# A nanobody against a 2Fe-2S ferredoxin-type domain

The surface this nanobody covers is made mostly of loops. It offers a hydrophobic patch of leucine and cysteine side chains, bordered by a proline-containing stretch, an acidic helix and the tyrosine that ends the sequence. It belongs to a 2Fe-2S ferredoxin-type domain-containing protein from Gammaproteobacteria.

Target sequence: MSFKAKSDGHRVIFNGADVGMFCPKTSLLENFDKYNIDIPSLCRAGKCGCCKMVLIKGQVRHGKQSALSEDELEENIVLACCAYSESDIEIELY

Starting nanobody: EVQLVESGGGLVKPGGSLRLSCAASGFTFSIYEMFWFRQAPGKEREFVSAIDRRGRTNYADSVKGRFTISRDNAKNSLYLQMNSLRAEDTAVYYCVTTVELGSRWEDYWGQGTLVTVSS

This is the structural model for those sequences.
């Protein structure tokens, strides 16, 4: 039996449907693109806020961004273009 | 068909003000986030401001405190009040949105309105 390395992927449920495994080294948006799931985006750099999603379960690492208010952060709103999965997650469009 | 038509651009002195308008049609304006982007000569398009369906706003650092985005859902109109204008604000300003059509999001850009800030 080979010794398993640390997992490189996380299971993602999007709008209630199992999408598959996301690579934690690329953004949620890049992962959605690989699965041909269209998420609204314009700047793709965390500035405009077009790619807002609601994190229902699990954890993400959020990179540098300027588009979310403190209230939006408290509502578990994340920017797909600069967020990275850190666990299995359930996420929905905002 | 989705249409976005900007107006209100023009020539203005540094320190002056302009108010841009965007007339929207062909989609349910009140439920979509609206954006202003701009493009200066020889530069890439850059984000200016956004307002979501709940009225929450976001601004690029370069315009915070000087520009104010607003929307009037009854008139299907988006606005940008630009105060304390500087030469670096010279650009074509675009009204922008993304609209969900089926399972895809489609980007719509107006034709733009030119703002020139010059002594």
């Amino acid at each position: 039996m080979s010794f398993k390395a640390k997992s490189d992927g996380h299971r993602v449920i999007f709008n209630g449907a199992d999408v598959g495994m996301f690579c934690p080294k690329t953004s949620l948006l890049e992962n959605f693109d690989k699965y041909n799931i269209d998420i609204p985006s314009l700047c793709r750099a965390g500035k405009c806020g077009c790619c807002k999603m609601v994190l229902i379960k699990g954890q993400v690492r959020h990179g540098k961004q300027s588009a979310l208010s403190e209230d939006e952060l408290e509502e578990n709103i994340v920017l797909a273009c600069c967020a990275y999965s850190e666990s299995d997650i359930e996420i929905e469009l905002y | 068909e989705v249409q976005l038509v900007e107006s209100g651009g023009g020539l203005v002195k540094p320190g002056g003000s302009l108010r841009l308008s965007c007339a929207a049609s062909g989609f349910t304006f009140s439920i979509y986030e609206m954006f202003w982007f701009r493009q200066a000569p020889g530069k890439e398009r850059e984000f200016v401001s956004a307002i979501d369906r709940r009225g929450r706003t976001n601004y690029a650092d370069s315009v915070k405190g000087r520009f104010t985005i607003s929307r009037d859902n009854a008139k299907n109109s988006l606005y940008l009040q630009m105060n304390s204008l500087r030469a670096e604000d010279t650009a074509v300003y675009y009204c922008v949105t993304t609209v969900e059509l089926g399972s895809r999001w489609e980007d719509y850009w107006g034709q733009g309105t030119l703002v020139t800030v010059s002594s």

All structures and outcomes here are computed rather than measured, with each change in binding reflecting how a structure prediction model rates that design's interface. Residues are numbered sequentially along each chain, without an antibody numbering scheme. Each design is made from, and compared with, the incumbent, meaning the best design so far.

## 1. R54K and R56Q

Both CDR2 arginines form salt bridges with target Glu75. Binder Arg56 also packs and pairs with target Glu72 and hydrogen-bonds to target Tyr94. Predicted binding is essentially unchanged, and the starting design remains the incumbent.

The salt bridges disappear, but binder Lys54 lies against target Tyr94, binder Gln56 keeps touching target Glu72, and binder Asn58 gains a hydrogen bond to the target's Cys48 backbone. Either those charge pairs contribute little or the new contacts compensate.

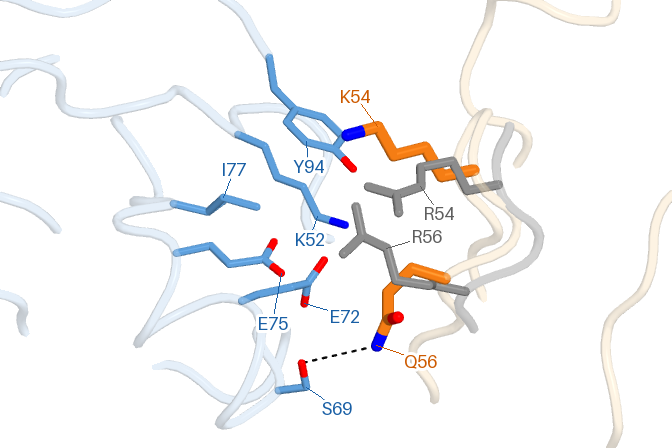
R56Q and R54K, with old side chains in gray, new ones in orange, and target Lys52, Ser69, Glu72, Glu75, Ile77 and Tyr94 in blue. These views use one predicted model apiece and draw its polar contacts as dashes; the description keeps to bonds found in a majority of the models.

## 2. W105Y

In CDR3, Trp105 rests on target Asp38, Pro40 and Leu93, and its backbone hydrogen-bonds to that aspartate. With tyrosine here, predicted affinity falls sharply. The model cannot place the binder reliably, suggesting that a smaller, more polar ring cannot replace the broad indole.

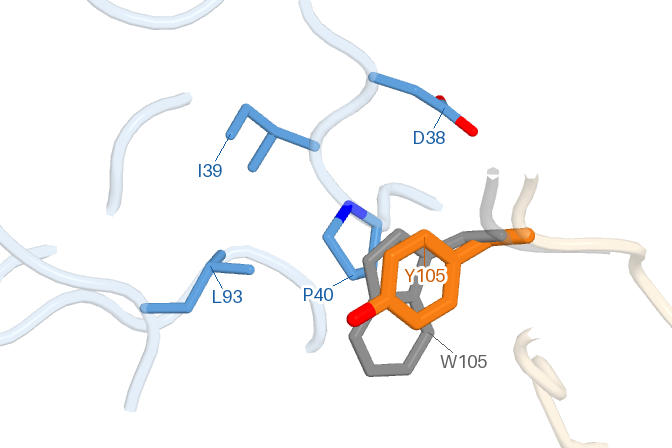
W105Y beside target Asp38, Ile39, Pro40 and Leu93.

## 3. T98D

Thr98 of CDR3, which contacts target Leu42, becomes aspartate. The design comes out far behind in the prediction, with no dependable binding geometry. A likely cause is the cost of stripping water from a carboxylate next to a leucine.

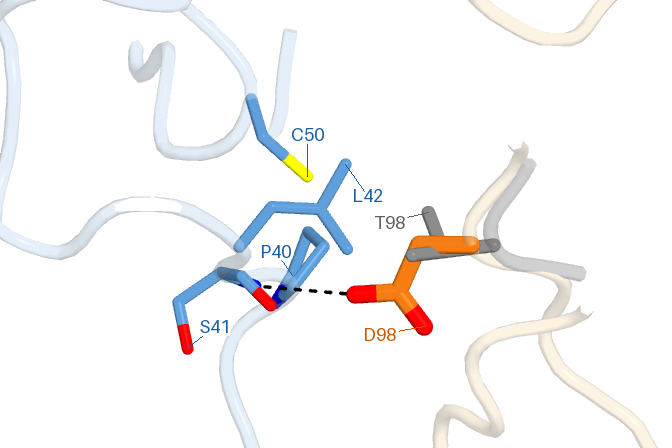
T98D near target Pro40, Ser41, Leu42 and Cys50.

## 4. W105K

Lysine replaces the binder's Trp105 over target Asp38, Pro40 and Leu93. Predicted binding is greatly reduced, and the complex becomes uncertain. Although lysine could in principle pair with the aspartate, it probably lacks the flat surface that suits a proline ring.

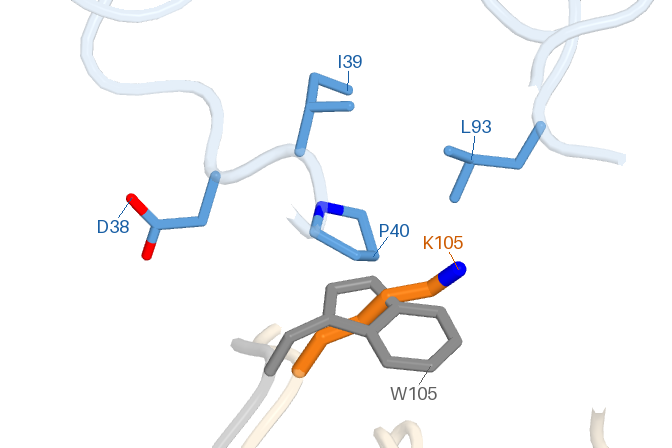
W105K with target Asp38, Ile39, Pro40 and Leu93.

## 5. E33M and R56W

Glu33 in CDR1 only grazes target Cys48, Gly49, Cys50 and Lys52, while Arg56 in CDR2 engages target Glu72, Glu75 and Tyr94. Predicted affinity rises substantially, and both swaps enter the incumbent.

Binder Met33 settles on target Gly49, and binder Trp56 lies against target Asp71 and Glu72. The binder's Asp52, Arg53 and Arg54 all gain packing with target Tyr94. Methionine may suit the largely nonpolar cysteine loop better than glutamate, and tryptophan may help seat CDR2, but neither swap is tested alone.

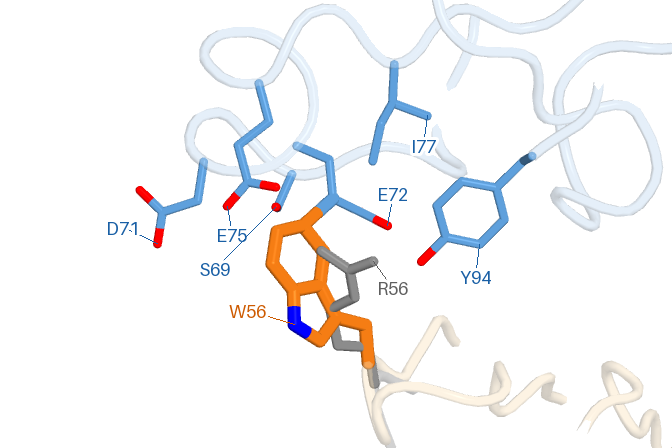
R56W among target Ser69, Asp71, Glu72, Glu75, Ile77 and Tyr94.

## 6. S103N

Ser103 in CDR3 makes only glancing contact with target Asp38. Asparagine leaves predicted binding about where it is, so the incumbent stands. The new side chain is equally peripheral, which probably explains the tie. Elsewhere, binder Asn58 picks up a hydrogen bond to the target's Cys48 backbone without evident benefit.

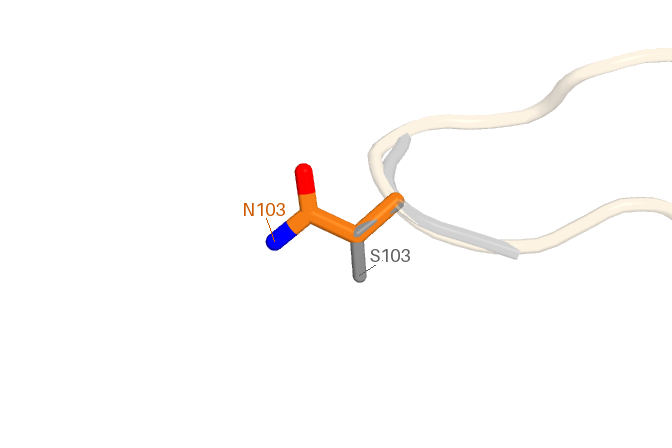
S103N, with no target residue near enough to draw.

## 7. F35K

The CDR1 residue Phe35 sits on the target's Leu42, Cys48 and Cys50. Swapping it for lysine sends predicted affinity steeply down. No convincing docked arrangement emerges, plausibly because the swap both removes a ring and brings a charge into the hydrophobic patch.

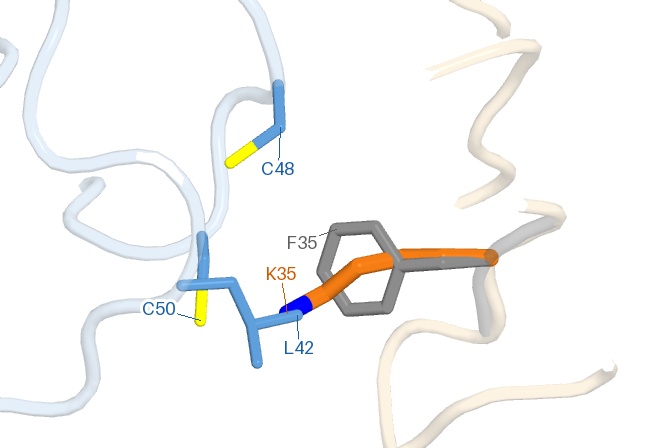
F35K laid onto the earlier design's pose, with target Leu42, Cys48 and Cys50.

## 8. R54K

Binder Arg54, now swapped alone, pairs with target Glu75 and leans on target Tyr94. The design draws level in the prediction and is not carried forward. Lysine keeps the tyrosine contact and loses the salt bridge, so that bridge appears dispensable.

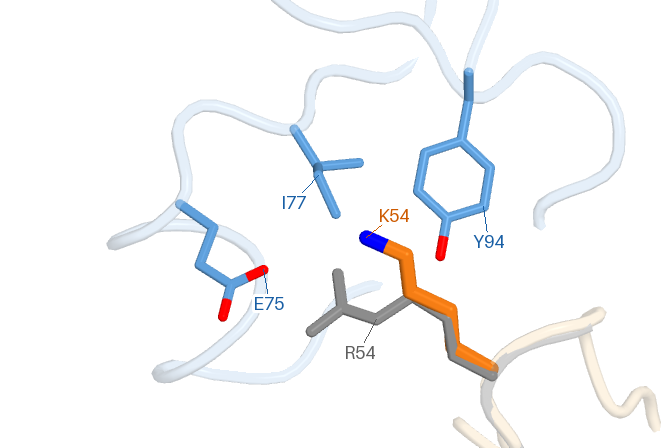
R54K next to target Glu75, Ile77 and Tyr94.

## 9. D107E

Asp107 in CDR3 touches target Leu42, and glutamate lengthens it by a methylene group. Predicted binding is improved, and the swap joins E33M and R56W in the incumbent. Binder Glu107 touches the same leucine. It may present more nonpolar surface there, but the contacts do not explain the gain.

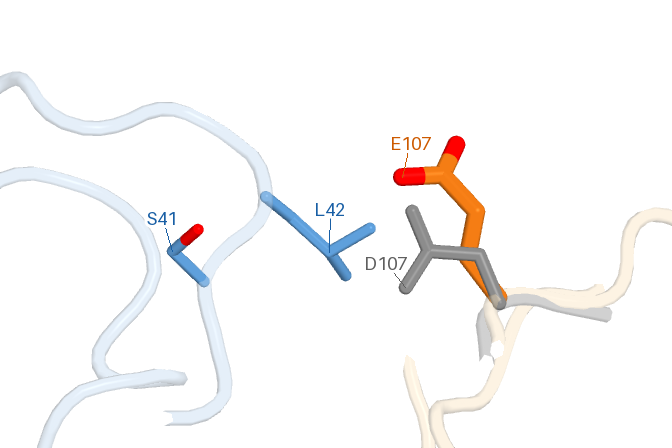
D107E beside target Ser41 and Leu42.

## 10. R53P

Arg53 in CDR2 lies against target Tyr94 and hydrogen-bonds to its backbone. Proline puts the design far behind in the prediction. It makes no lasting target contact, and binder Asp52 also stops packing against the tyrosine. The lost contacts probably matter, and proline's restricted backbone may distort the loop too.

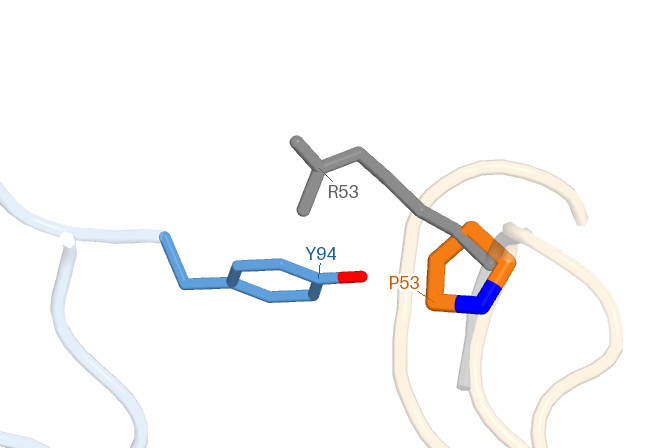
R53P with target Tyr94.

## 11. R104K

Arg104 of CDR3 just brushes target Asn36 and Asp38. Predicted affinity holds steady with lysine, and the incumbent keeps arginine. Lysine skims only the aspartate, consistent with a charge-preserving swap at the rim having little effect.

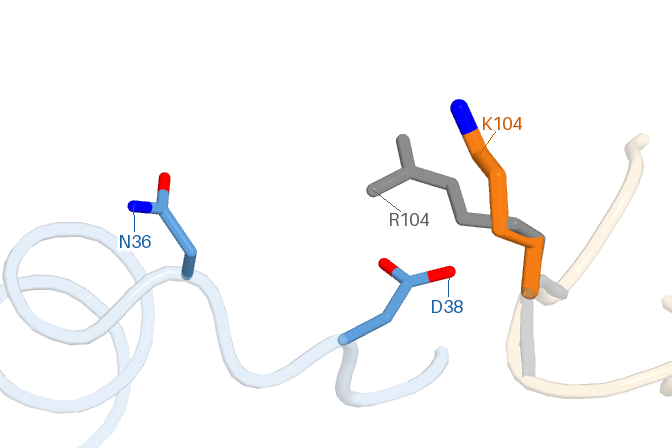
R104K near target Asn36 and Asp38.

## 12. L101V

Leu101, also in CDR3, has no persistent contact with the target. Shortening it to valine makes no appreciable difference to predicted binding, and the swap is not kept. Valine does not engage the target either, so there is presumably little to gain or lose.

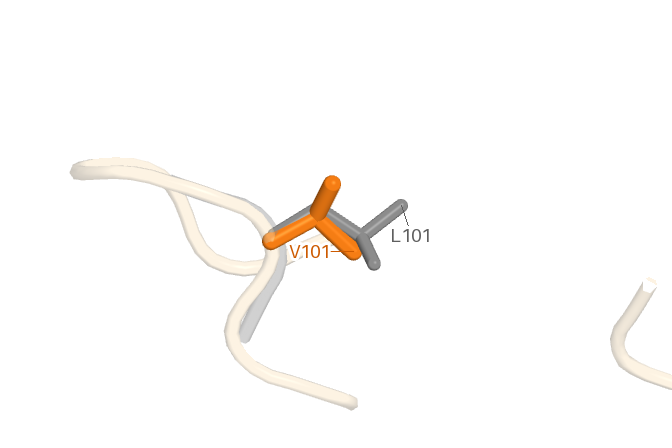
L101V, with no target residue within drawing range.

## 13. D52R and S103Y

Asp52 in CDR2 forms a salt bridge with target Lys52, and packs against and hydrogen-bonds to target Tyr94. It also sits near the like charge of target Glu72. Binder Ser103 scarcely reaches target Asp38.

Together the swaps cause a large fall in predicted affinity and leave the binder's placement unresolved. Arginine facing the target's lysine is the likelier culprit, though a bulky tyrosine at the rim may contribute.

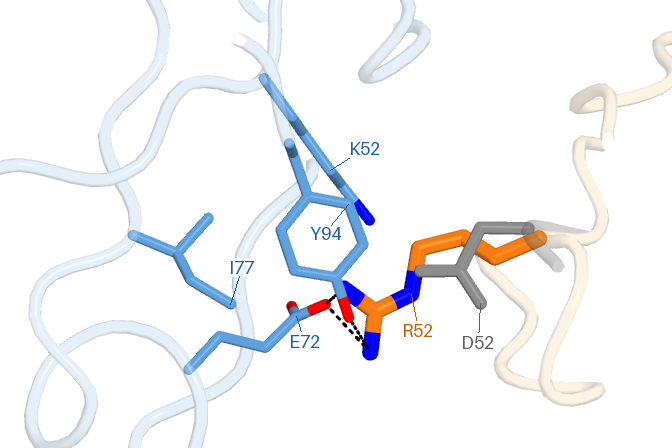
D52R among target Lys52, Glu72, Ile77 and Tyr94.

## 14. F35G

Glycine removes the binder's Phe35 ring from target Leu42, Cys48 and Cys50. Predicted binding is reduced. The glycine has no stable target contact, and binder Met33 shifts from target Gly49 to Cys50, perhaps partly filling the gap. An empty space seems to cost less here than lysine's charge does.

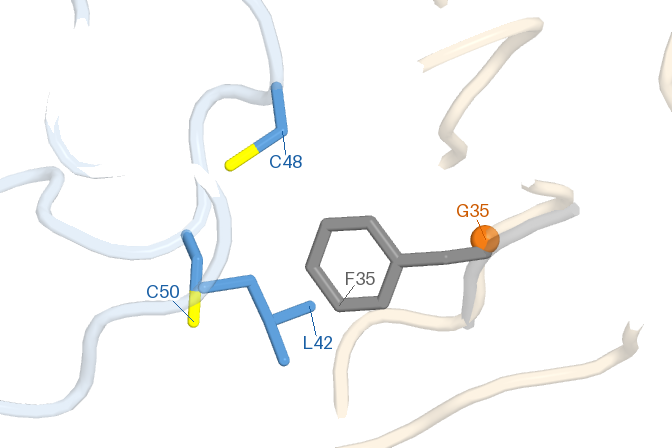
F35G facing target Leu42, Cys48 and Cys50.

## 15. D52Y

Binder Asp52, the partner of target Lys52 and Tyr94, becomes tyrosine. This design trails the incumbent by a wide margin in the prediction, and no trustworthy complex forms. Losing the salt bridge and adding bulk probably outweigh any relief of repulsion from target Glu72.

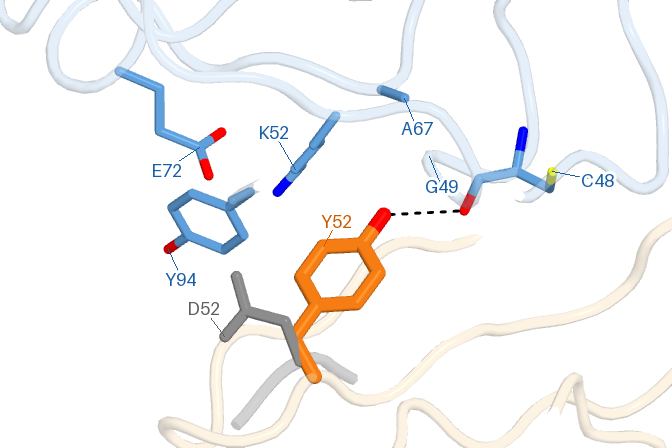
D52Y with target Cys48, Gly49, Lys52, Ala67, Glu72 and Tyr94.

## 16. E107T

The binder's Glu107, resting against target Leu42, becomes a shorter, neutral threonine. Predicted binding is effectively unchanged, so glutamate stays. Threonine maintains the leucine contact, which suggests that neither length nor negative charge is required. Both residues may simply avoid aspartate's placement of a charge close to the backbone.

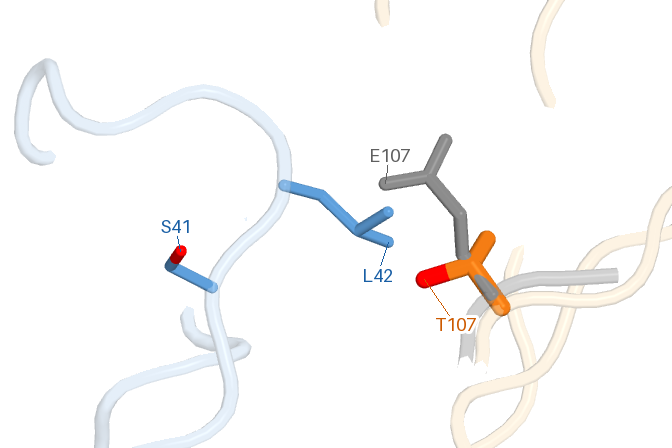
E107T beside target Ser41 and Leu42.

## 17. R54S and N58F

In CDR2, Arg54 contacts target Glu75 and Tyr94, and Asn58 sits against target Ala67. With both replaced, predicted affinity drops heavily, and the model finds no clear way to dock the binder. Phenylalanine may crowd the interface, or serine may be too short to reach the tyrosine as arginine and lysine do. The two effects cannot be separated.

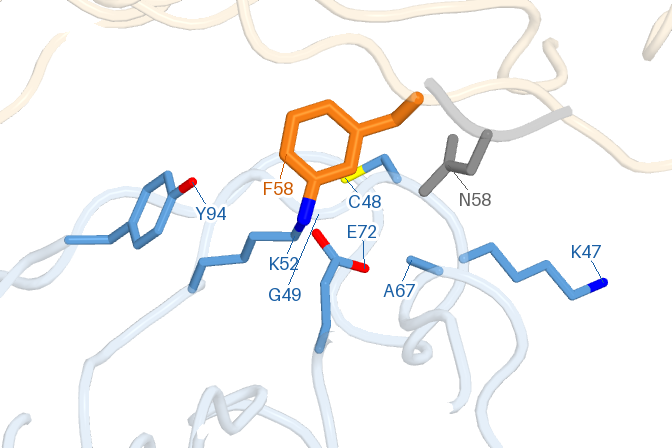
N58F with target Lys47, Cys48, Gly49, Lys52, Ala67, Glu72 and Tyr94.

## The resulting design and what the target wants

The best design overall is design 9, which carries E33M, R56W and D107E. Its interface is modelled with confidence, and it comes out far ahead of the start in the prediction.

Final nanobody: EVQLVESGGGLVKPGGSLRLSCAASGFTFSIYMMFWFRQAPGKEREFVSAIDRRGWTNYADSVKGRFTISRDNAKNSLYLQMNSLRAEDTAVYYCVTTVELGSRWEEYWGQGTLVTVSS

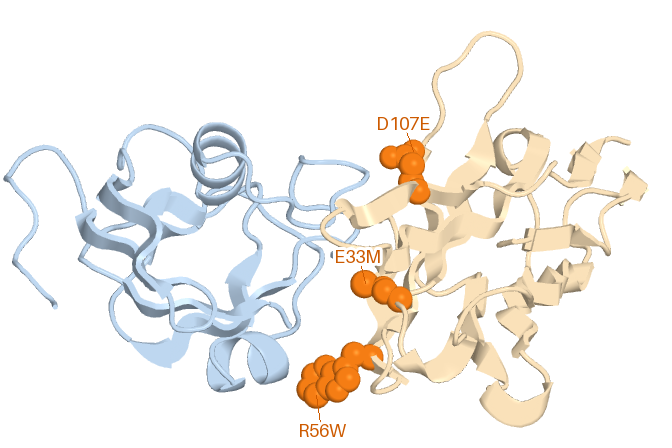
The whole final complex, with the target pale blue, the binder pale orange, and the side chains changed by E33M, R56W and D107E as orange spheres.

The predictions favor nonpolar cover over target Leu42 and the cysteine loop. Binder Phe35 and Thr98 reach both, binder Phe37 and Val96 add to the leucine contact, and framework Phe47 covers target Lys47 and Cys48. At binder position 107, also against the leucine, glutamate is preferred to aspartate, and threonine does about as well as glutamate. Over target Asp38 and Pro40, binder position 105 calls for tryptophan rather than tyrosine or lysine.

In CDR2, the predictions favor a small acidic Asp52 facing the target's Lys52, with binder Arg53 and a long side chain at position 54, arginine or lysine, against target Tyr94. Binder Met33 and Trp56 are favored as a pair, and salt bridges to the acidic helix appear optional. Conservative swaps at binder positions 101, 103 and 104 make little predicted difference.

The changes to avoid in the binder are a charge at 35 or 98, loss of the ring at 35, a bulky replacement at 52, proline at 53, and the combination of R54S with N58F.